# Substitutions in a minibinder against a holo-ACP synthase

The binder covered a patch of β-strands and the flanking N- and C-terminal loops of the malonate decarboxylase-specific holo-ACP synthase from Mycolicibacterium. All structures and outcomes here are a model's predictions, not laboratory measurements.

Target sequence: MSTTYVPLTLGELVAHLRELGDAPVRGLSGNVHSHRAFYDRSATEPTDDVRNGAWLAEAYSAEIDTPLPGYGGGQYRVSADKVVYYARYGHDGPVIIGFERAADGVHELVLLDDRYRL

Starting binder, 71 residues: SIENYSKDDLIIFLYAYFGGDELTEEEIDVVIDIADEKMDEYGLSPIQAFALVKNNLDEVKKKAEEVLKNQ

In silico complex, binder last:
């Protein structure tokens, strides 16, 4: 479990999911795409589904270093080093900064809109 | 666990994070006030407010210094 609450790269997200193992996680689809037309970032498609951490880690890992059609045209390459947003393809959304365990034992995302200012 | 964090926990985390040689106690008190204001402004949980501060360290330090300069 991350206690730092900073934007996670895809590689860091995968590492956390592996640590969770069989624990249930709500909200992660295992699908990655560009964050709008920003090819230096990632986004994961939102879902209401619950899946175990290990399954999600493998799903995201399988996408690393794969090319996809980019939202703004051209080719987008999934990379472990890119920060992951929580957003539908072509849409804006918050960044994933960690996980918290809900009262029902299911892990949920901690999200923060990176446009908020001090 | 992280799902039970209160405003009091936010204060504890800020002192733990900035304590020692990072900021003075006076500066940390200002940071607490800033974080509390952002909780109200954006509807943030204590953890989100803590994260906002951590992710903007240079800005929060500048703000704390400015506030204390005017006292």
């Amino acid at each position: 479990m991350s206690t730092t609450y900073v934007p996670l790269t895809l590689g860091e997200l995968v590492a956390h999911l592996r640590e969770l193992g069989d624990a249930p996680v709500r909200g992660l689809s295992g699908n990655v795409h560009s964050h709008r037309a920003f090819y230096d970032r990632s986004a994961t498609e939102p879902t209401d589904d619950v899946r175990n951490g290990a399954w999600l880690a493998e799903a995201y890992s399988a996408e690393i270093d794969t090319p996809l059609p980019g939202y703004g045209g051209g080719q987008y390459r999934v990379s472990a080093d890119k920060v992951v947003y929580y957003a539908r393809y072509g849409h804006d959304g918050p960044v994933i900064i960690g996980f918290e365990r809900a009262a029902d034992g299911v892990h949920e995302l901690v999200l923060l809109d990176d446009r908020y200012r001090l | 666990s992280i799902e039970n964090y209160s405003k009091d926990d936010l204060i504890i985390f800020l002192y733990a994070y900035f304590g020692g040689d990072e900021l003075t106690e006076e500066e940390i008190d200002v940071v607490i006030d800033i974080a509390d204001e952002k909780m109200d402004e954006y509807g943030l949980s204590p953890i989100q407010a803590f994260a906002l501060v951590k992710n903007n360290l240079d800005e929060v330090k500048k703000k704390a210094e400015e506030v204390l300069k005017n006292q």

Each trial altered the binder and was compared with the baseline, the best design up to that point.

## Trial 1: Y17R + L52H + E59Q

In helix 3, L52 packed against target Y116 and L118, and E59 against L118; Y17 in helix 1 had no stable partner. The variant was predicted to bind far worse. No reliable pose emerged, though polar histidine may have suited those hydrophobic neighbours poorly.

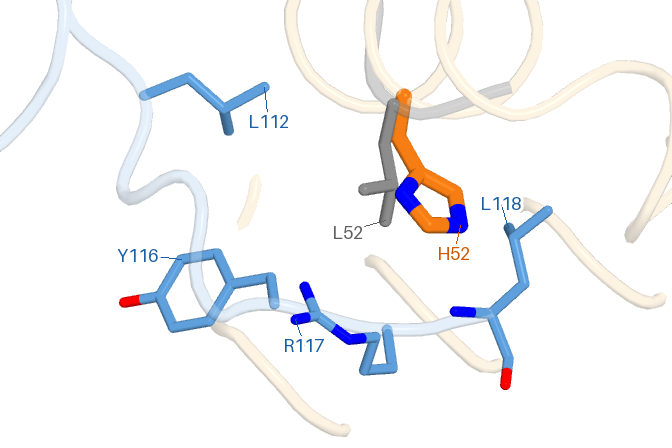
L52H overlaid on the earlier pose, with the old side chain gray, the new one orange and target L112 and Y116–L118 blue. Each close-up shows one of several predicted models, with close polar atoms joined by dashes; some don't hold up in repeat predictions, and the text doesn't count them.

## Trial 2: I47Y + K54V + E59Q

Binder I47 rested on target Y5, K54 hydrogen-bonded to the target's T4 backbone, and E59 touched target L118. Together the substitutions were expected to hurt severely. The binder could not be placed with confidence, leaving the cause unclear.

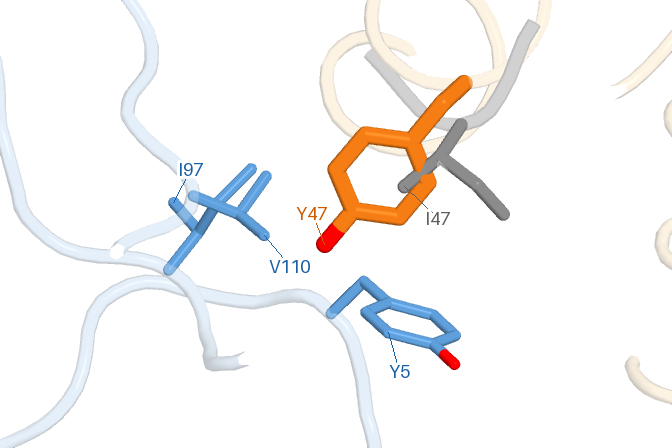
I47Y with target Y5, I97 and V110.

## Trial 3: E3D + V53A + K63Q

Binder loop residue E3 lay against target R101, while K63 packed on target L118 and V53 grazed it. This combination was expected to reduce affinity. D3 had no lasting contact, A53 and Q63 only brushed L118, and binder K54 stopped packing on target T4. The shorter side chains at 3 and 63 probably lacked reach.

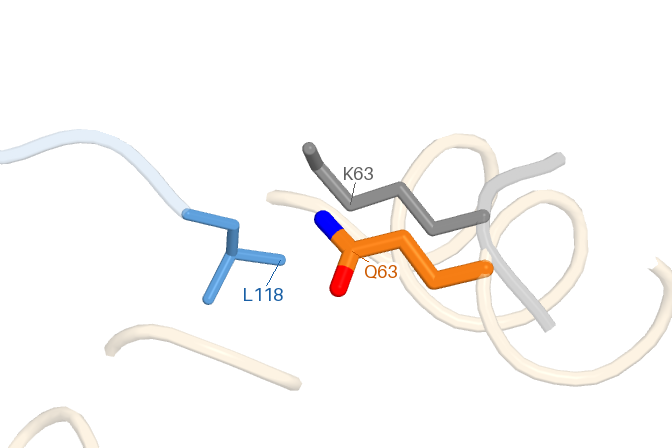
K63Q with target L118.

## Trial 4: Y5L + Y42I + N55M

Y42 in helix 2 packed on target Y116 and bonded to the R117 backbone. Binder N55 touched target V6, and binder Y5 skimmed target Y5. By the model, binding became much less likely. The pose was uncertain, but isoleucine cannot supply tyrosine's side-chain hydrogen bond, a possible cost.

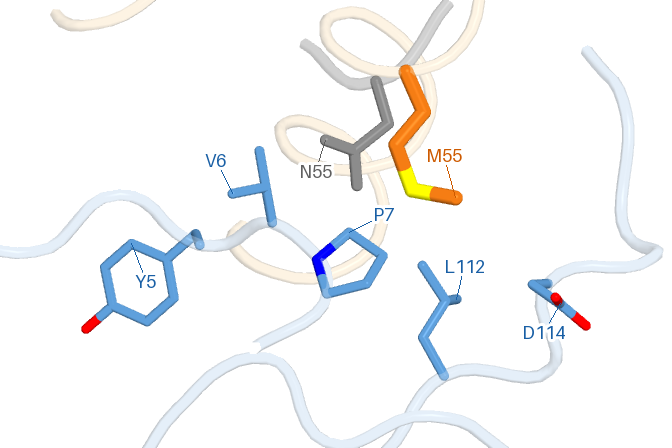
N55M with target Y5, V6, P7, L112 and D114.

## Trial 5: E3M + L44M + Q48E

Binder E3 and L44 contacted target R101 and Y116, respectively; Q48 met target L112 and hydrogen-bonded to the L111 backbone. The set was predicted to be very harmful. No dependable complex resulted. Glutamate lacks glutamine's hydrogen-bond donor, which may have mattered at L111.

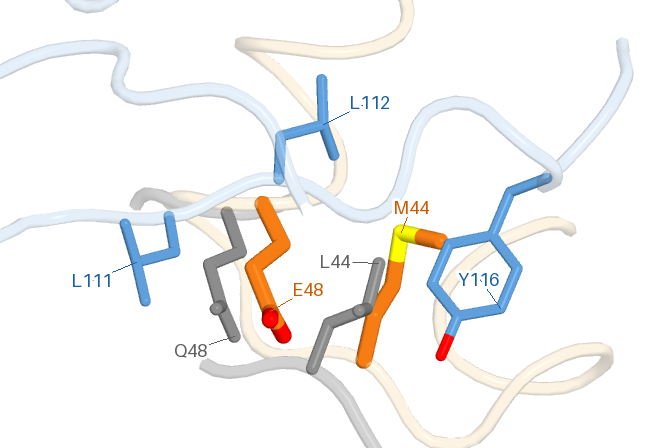
Q48E and L44M with target L111, L112 and Y116.

## Trial 6: I47D + N55D + K62E

Binder I47 and N55 sat against target Y5 and V6, whereas K62 made no regular contact. A steep fall in affinity was expected. Without a trustworthy pose, one can only suspect that two carboxylates were unwelcome on this largely nonpolar surface.

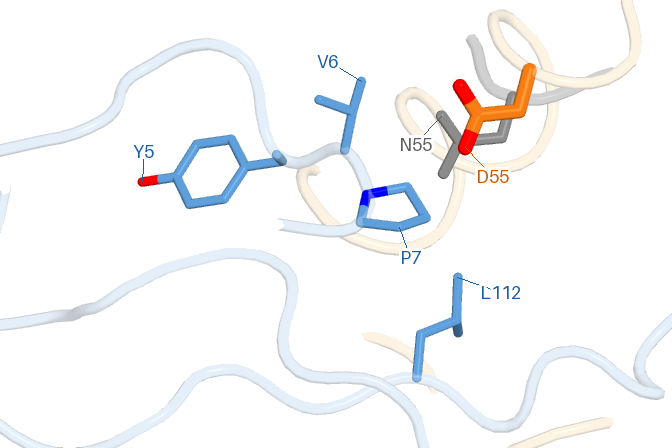
N55D overlaid on the earlier pose, with target Y5, V6, P7 and L112.

## Trial 7: Y5D + K38R + L52V

K38 in helix 2 bonded to the target's R117 backbone and packed on L118. Binder L52 touched target Y116 and L118, and binder Y5 grazed target Y5. Predicted binding was far worse. The interface was unresolved; valine may have underfilled the space at 52.

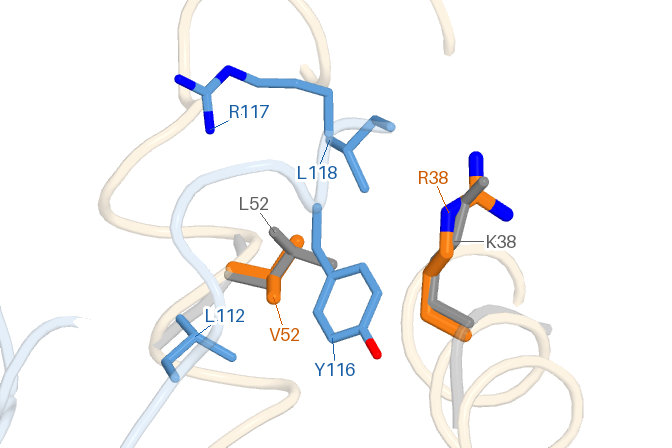
L52V and K38R with target L112 and Y116–L118.

## Trial 8: K38Q + L52R + K54L

Binder K38 and K54 bonded to the backbone of target R117 and T4, respectively, and L52 lay against target Y116 and L118. The model rated the variant much less likely to bind. It settled on no pose, perhaps because arginine put a charge into a hydrophobic contact.

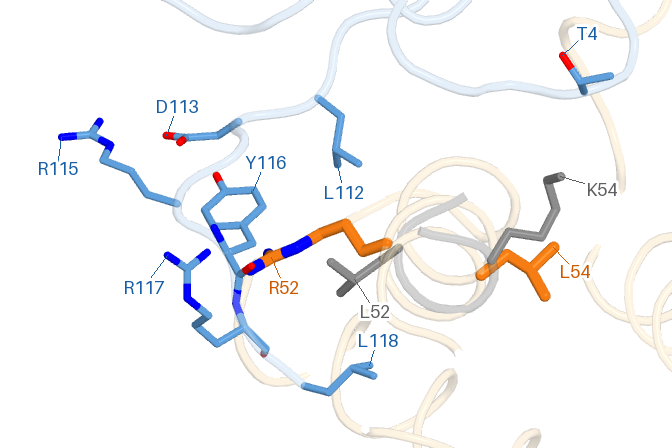
L52R and K54L overlaid on the earlier pose, with target T4, L112 and Y116–L118.

## Trial 9: E3S + I11K + Q48E

Binder E3 touched target R101, Q48 bonded to the target's L111 backbone, and I11 in helix 1 had no steady partner. These substitutions were expected to hurt greatly. No credible pose remained. As in trial 5, both E3 and Q48 were replaced, so their effects could not be separated.

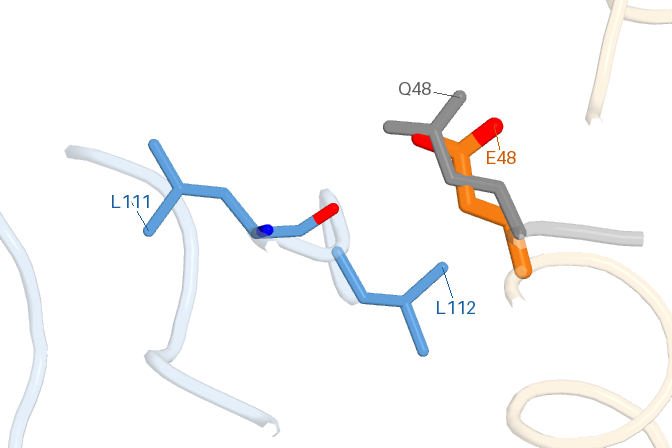
Q48E with target L111 and L112.

## Trial 10: I2Y + A51M + K63F

Binder I2, A51 and K63 packed on target E100, Y5 and L118, respectively. Enlarging all three was predicted to be strongly harmful. The binder's placement was unreliable, and crowding, especially at the small A51, was one possible reason.

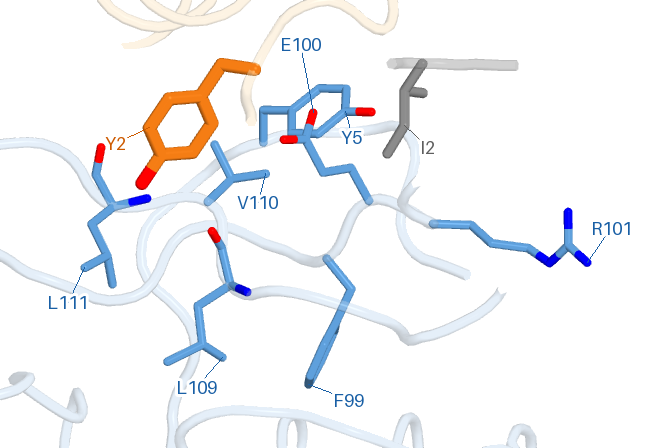
I2Y overlaid on the earlier pose, with target Y5, F99–R101 and V110.

## Trial 11: K54V + N55M + N56K

These consecutive helix 3 residues touched target T4, V6 and L118, respectively, K54 also through a backbone hydrogen bond. The variant was predicted to bind better and became the baseline.

V54 only grazed target V6, but M55 reached P7, L112 and D114, and K56 bonded to the D114 backbone while still touching L118. Binder A51 gained target I97, and E59 and K63 bonded to the L118 backbone. Longer side chains plausibly bridged the target's two terminal segments. K54V and N55M had each appeared in unfavorable sets, so context evidently mattered.

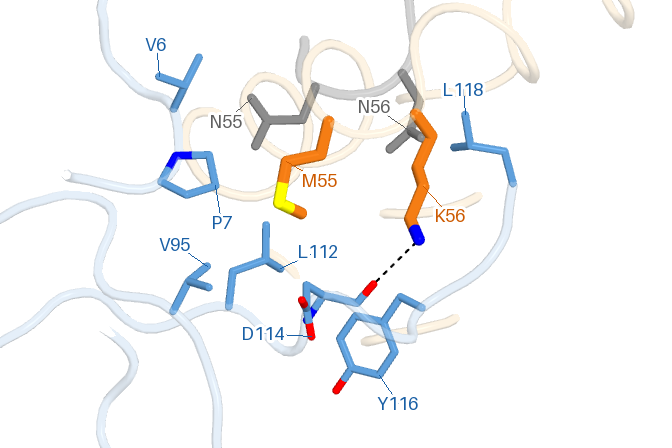
N55M and N56K with target V6, P7, L112, D114, Y116 and L118.

## Trial 12: N4Q + V54L + M55L

Binder N4 and V54 brushed target E100 and V6, while M55 packed on target P7, L112 and D114. Affinity was expected to fall.

The pose shifted: Q4 grazed target S2, L54 packed on V6, and L55 exchanged L112 for V95. Binder S1 and I2 gained contacts, but Q48 lost its bond to target L111. Branched leucine may have fitted less well than flexible methionine.

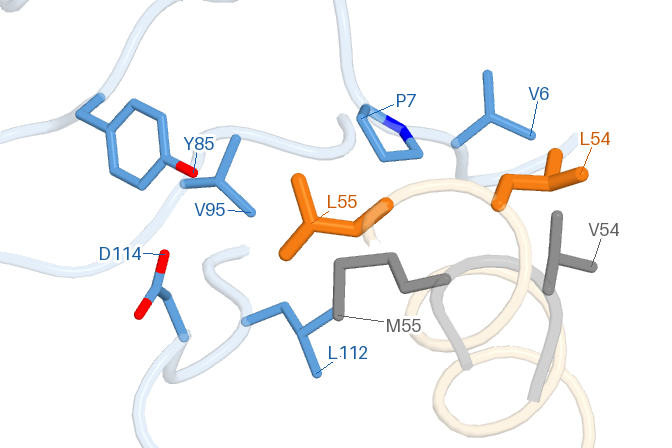
M55L and V54L with target V6, P7, V95, L112 and D114.

## Trial 13: I47Y + L52F + E59D

Binder I47 touched target Y5, L52 touched target Y116 and L118, and E59 bonded to the L118 backbone. The trio was expected to enhance affinity and was carried forward.

Y47 packed on target I97, F52 spanned Y116 through L118, and binder I2 gained target G98 and F99. D59 only skimmed L118, and binder K56 lost its packing and K63 its hydrogen bond there. Broader aromatic contact probably outweighed these losses, although I47Y had not rescued trial 2.

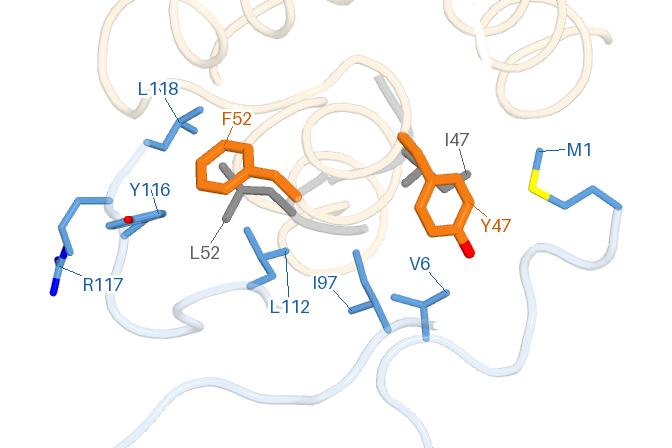
L52F and I47Y with target I97, L112 and Y116–L118.

## Trial 14: Y17R + F50A + K62E

Binder Y17 now packed on target T3, F50 grazed it, and K62 had no consistent partner. By the model, the variant was more likely to bind, making it the baseline.

Neither R17 nor E62 held a target contact, but A50 packed on target Y5. Binder Y5 hydrogen-bonded to that tyrosine and E3 engaged target R101, while I2 lost target F99. Removing the bulky F50 ring may have let the target's N-terminal loop settle closer.

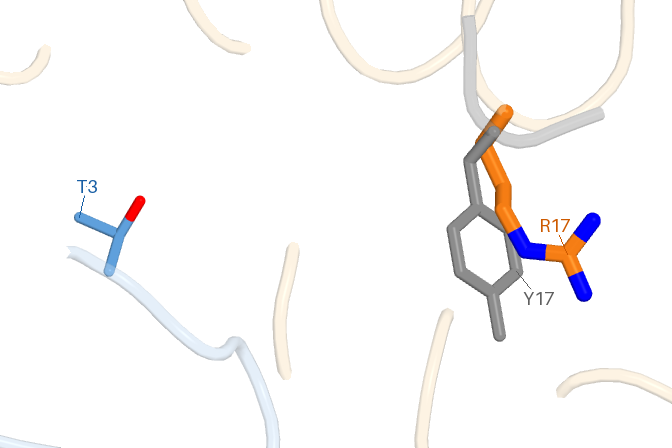
Y17R with target T3.

## Trial 15: Q48N + A50F + M55Q

Binder Q48 bonded to the target's L111 backbone, A50 touched target Y5, and M55 covered target P7, L112 and D114. The changes were predicted to be highly harmful. No pose was convincing; a shorter donor, restored bulk and a more polar residue 55 could each have contributed.

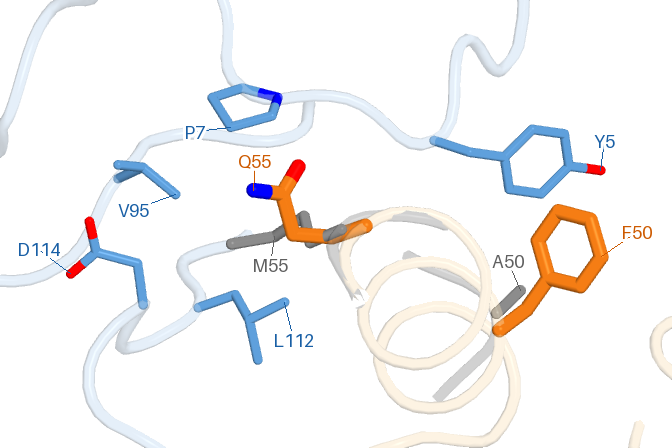
M55Q and A50F overlaid on the earlier pose, with target Y5, P7, L112 and D114.

## Trial 16: E3N + F13M + F52L

Binder E3 engaged target E100 and R101, F13 in helix 1 packed on target Y5, and F52 covered target Y116 through L118. Predicted binding worsened.

N3 lost its contacts, M13 only grazed target Y5, and L52 traded R117 for L112. Binder R17, I34 and V53 gained contacts, but I2 left target G98, E100 and V110. Losing two rings and loosening the binder's N-terminus probably cost more than was gained.

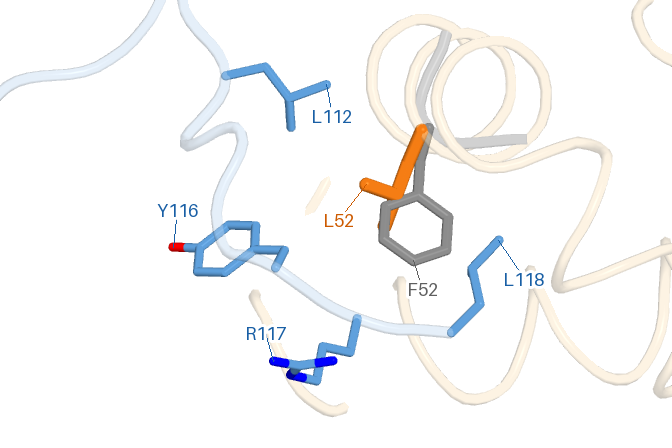
F52L with target L112 and Y116–L118.

## Trial 17: M55E + K56N + K63L

Binder M55 packed on target P7, L112 and D114, K56 now bonded to the target's Y116 backbone, and K63 touched target L118. A large loss of affinity was expected.

E55 kept only P7, N56 lost its bond, and L63 still touched L118. Binder V54 gained target V6, but E3 released target R101 and Y47 lost a bond to the target's Y5 backbone. Target D114 may have repelled glutamate, and asparagine was probably too short.

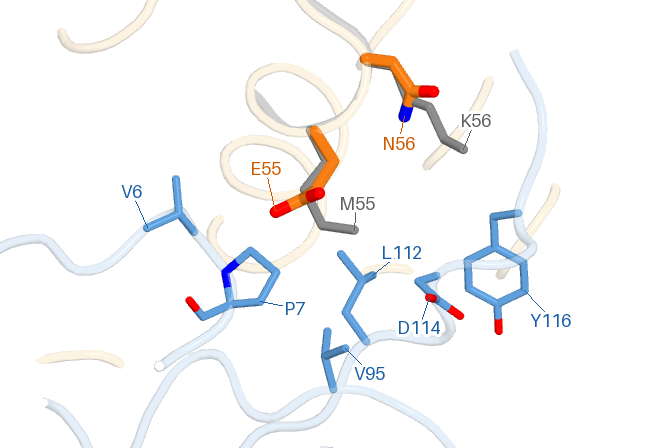
M55E and K56N with target P7, L112, D114 and Y116.

## The resulting design

The best design came from trial 14 and combined the substitutions of trials 11, 13 and 14. It was predicted to bind far better than the starting binder, with a confidently modelled interface.

Final sequence: SIENYSKDDLIIFLYARFGGDELTEEEIDVVIDIADEKMDEYGLSPYQAAAFVVMKLDDVKEKAEEVLKNQ

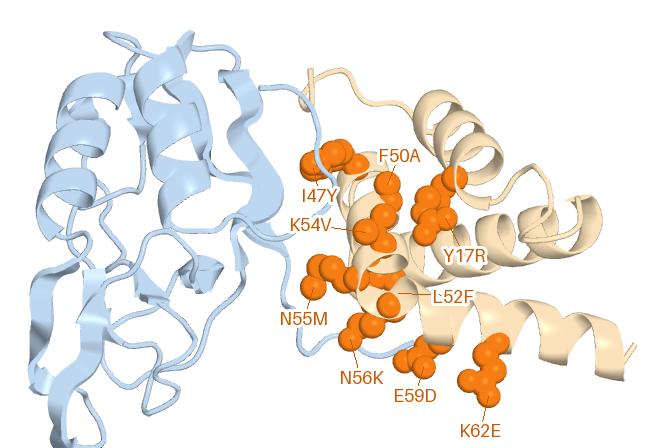
The final complex, with the target pale blue, the binder pale orange and substituted side chains as orange spheres.

## What the predictions favor

No substitution was tested alone, so these preferences are inferences. Around target Y5 and I97, the predictions favor binder aromatics at 5, 13 and 47, with small residues at 50 and 51. Against target Y116 through L118, they favor phenylalanine at 52, flanked by Y42 and L44. Flexible, nonpolar methionine at 55 links target P7, L112 and D114.

Binder K38, Y42, Q48 and K56 supply long hydrogen-bond donors to the target's exposed backbone, while I2 and E3 hold the strand edge near target E100 and R101. The predictions argue against acids at binder positions 47, 48 and 55, small or polar residues at 52, and shortening the side chains that reach the target's backbone.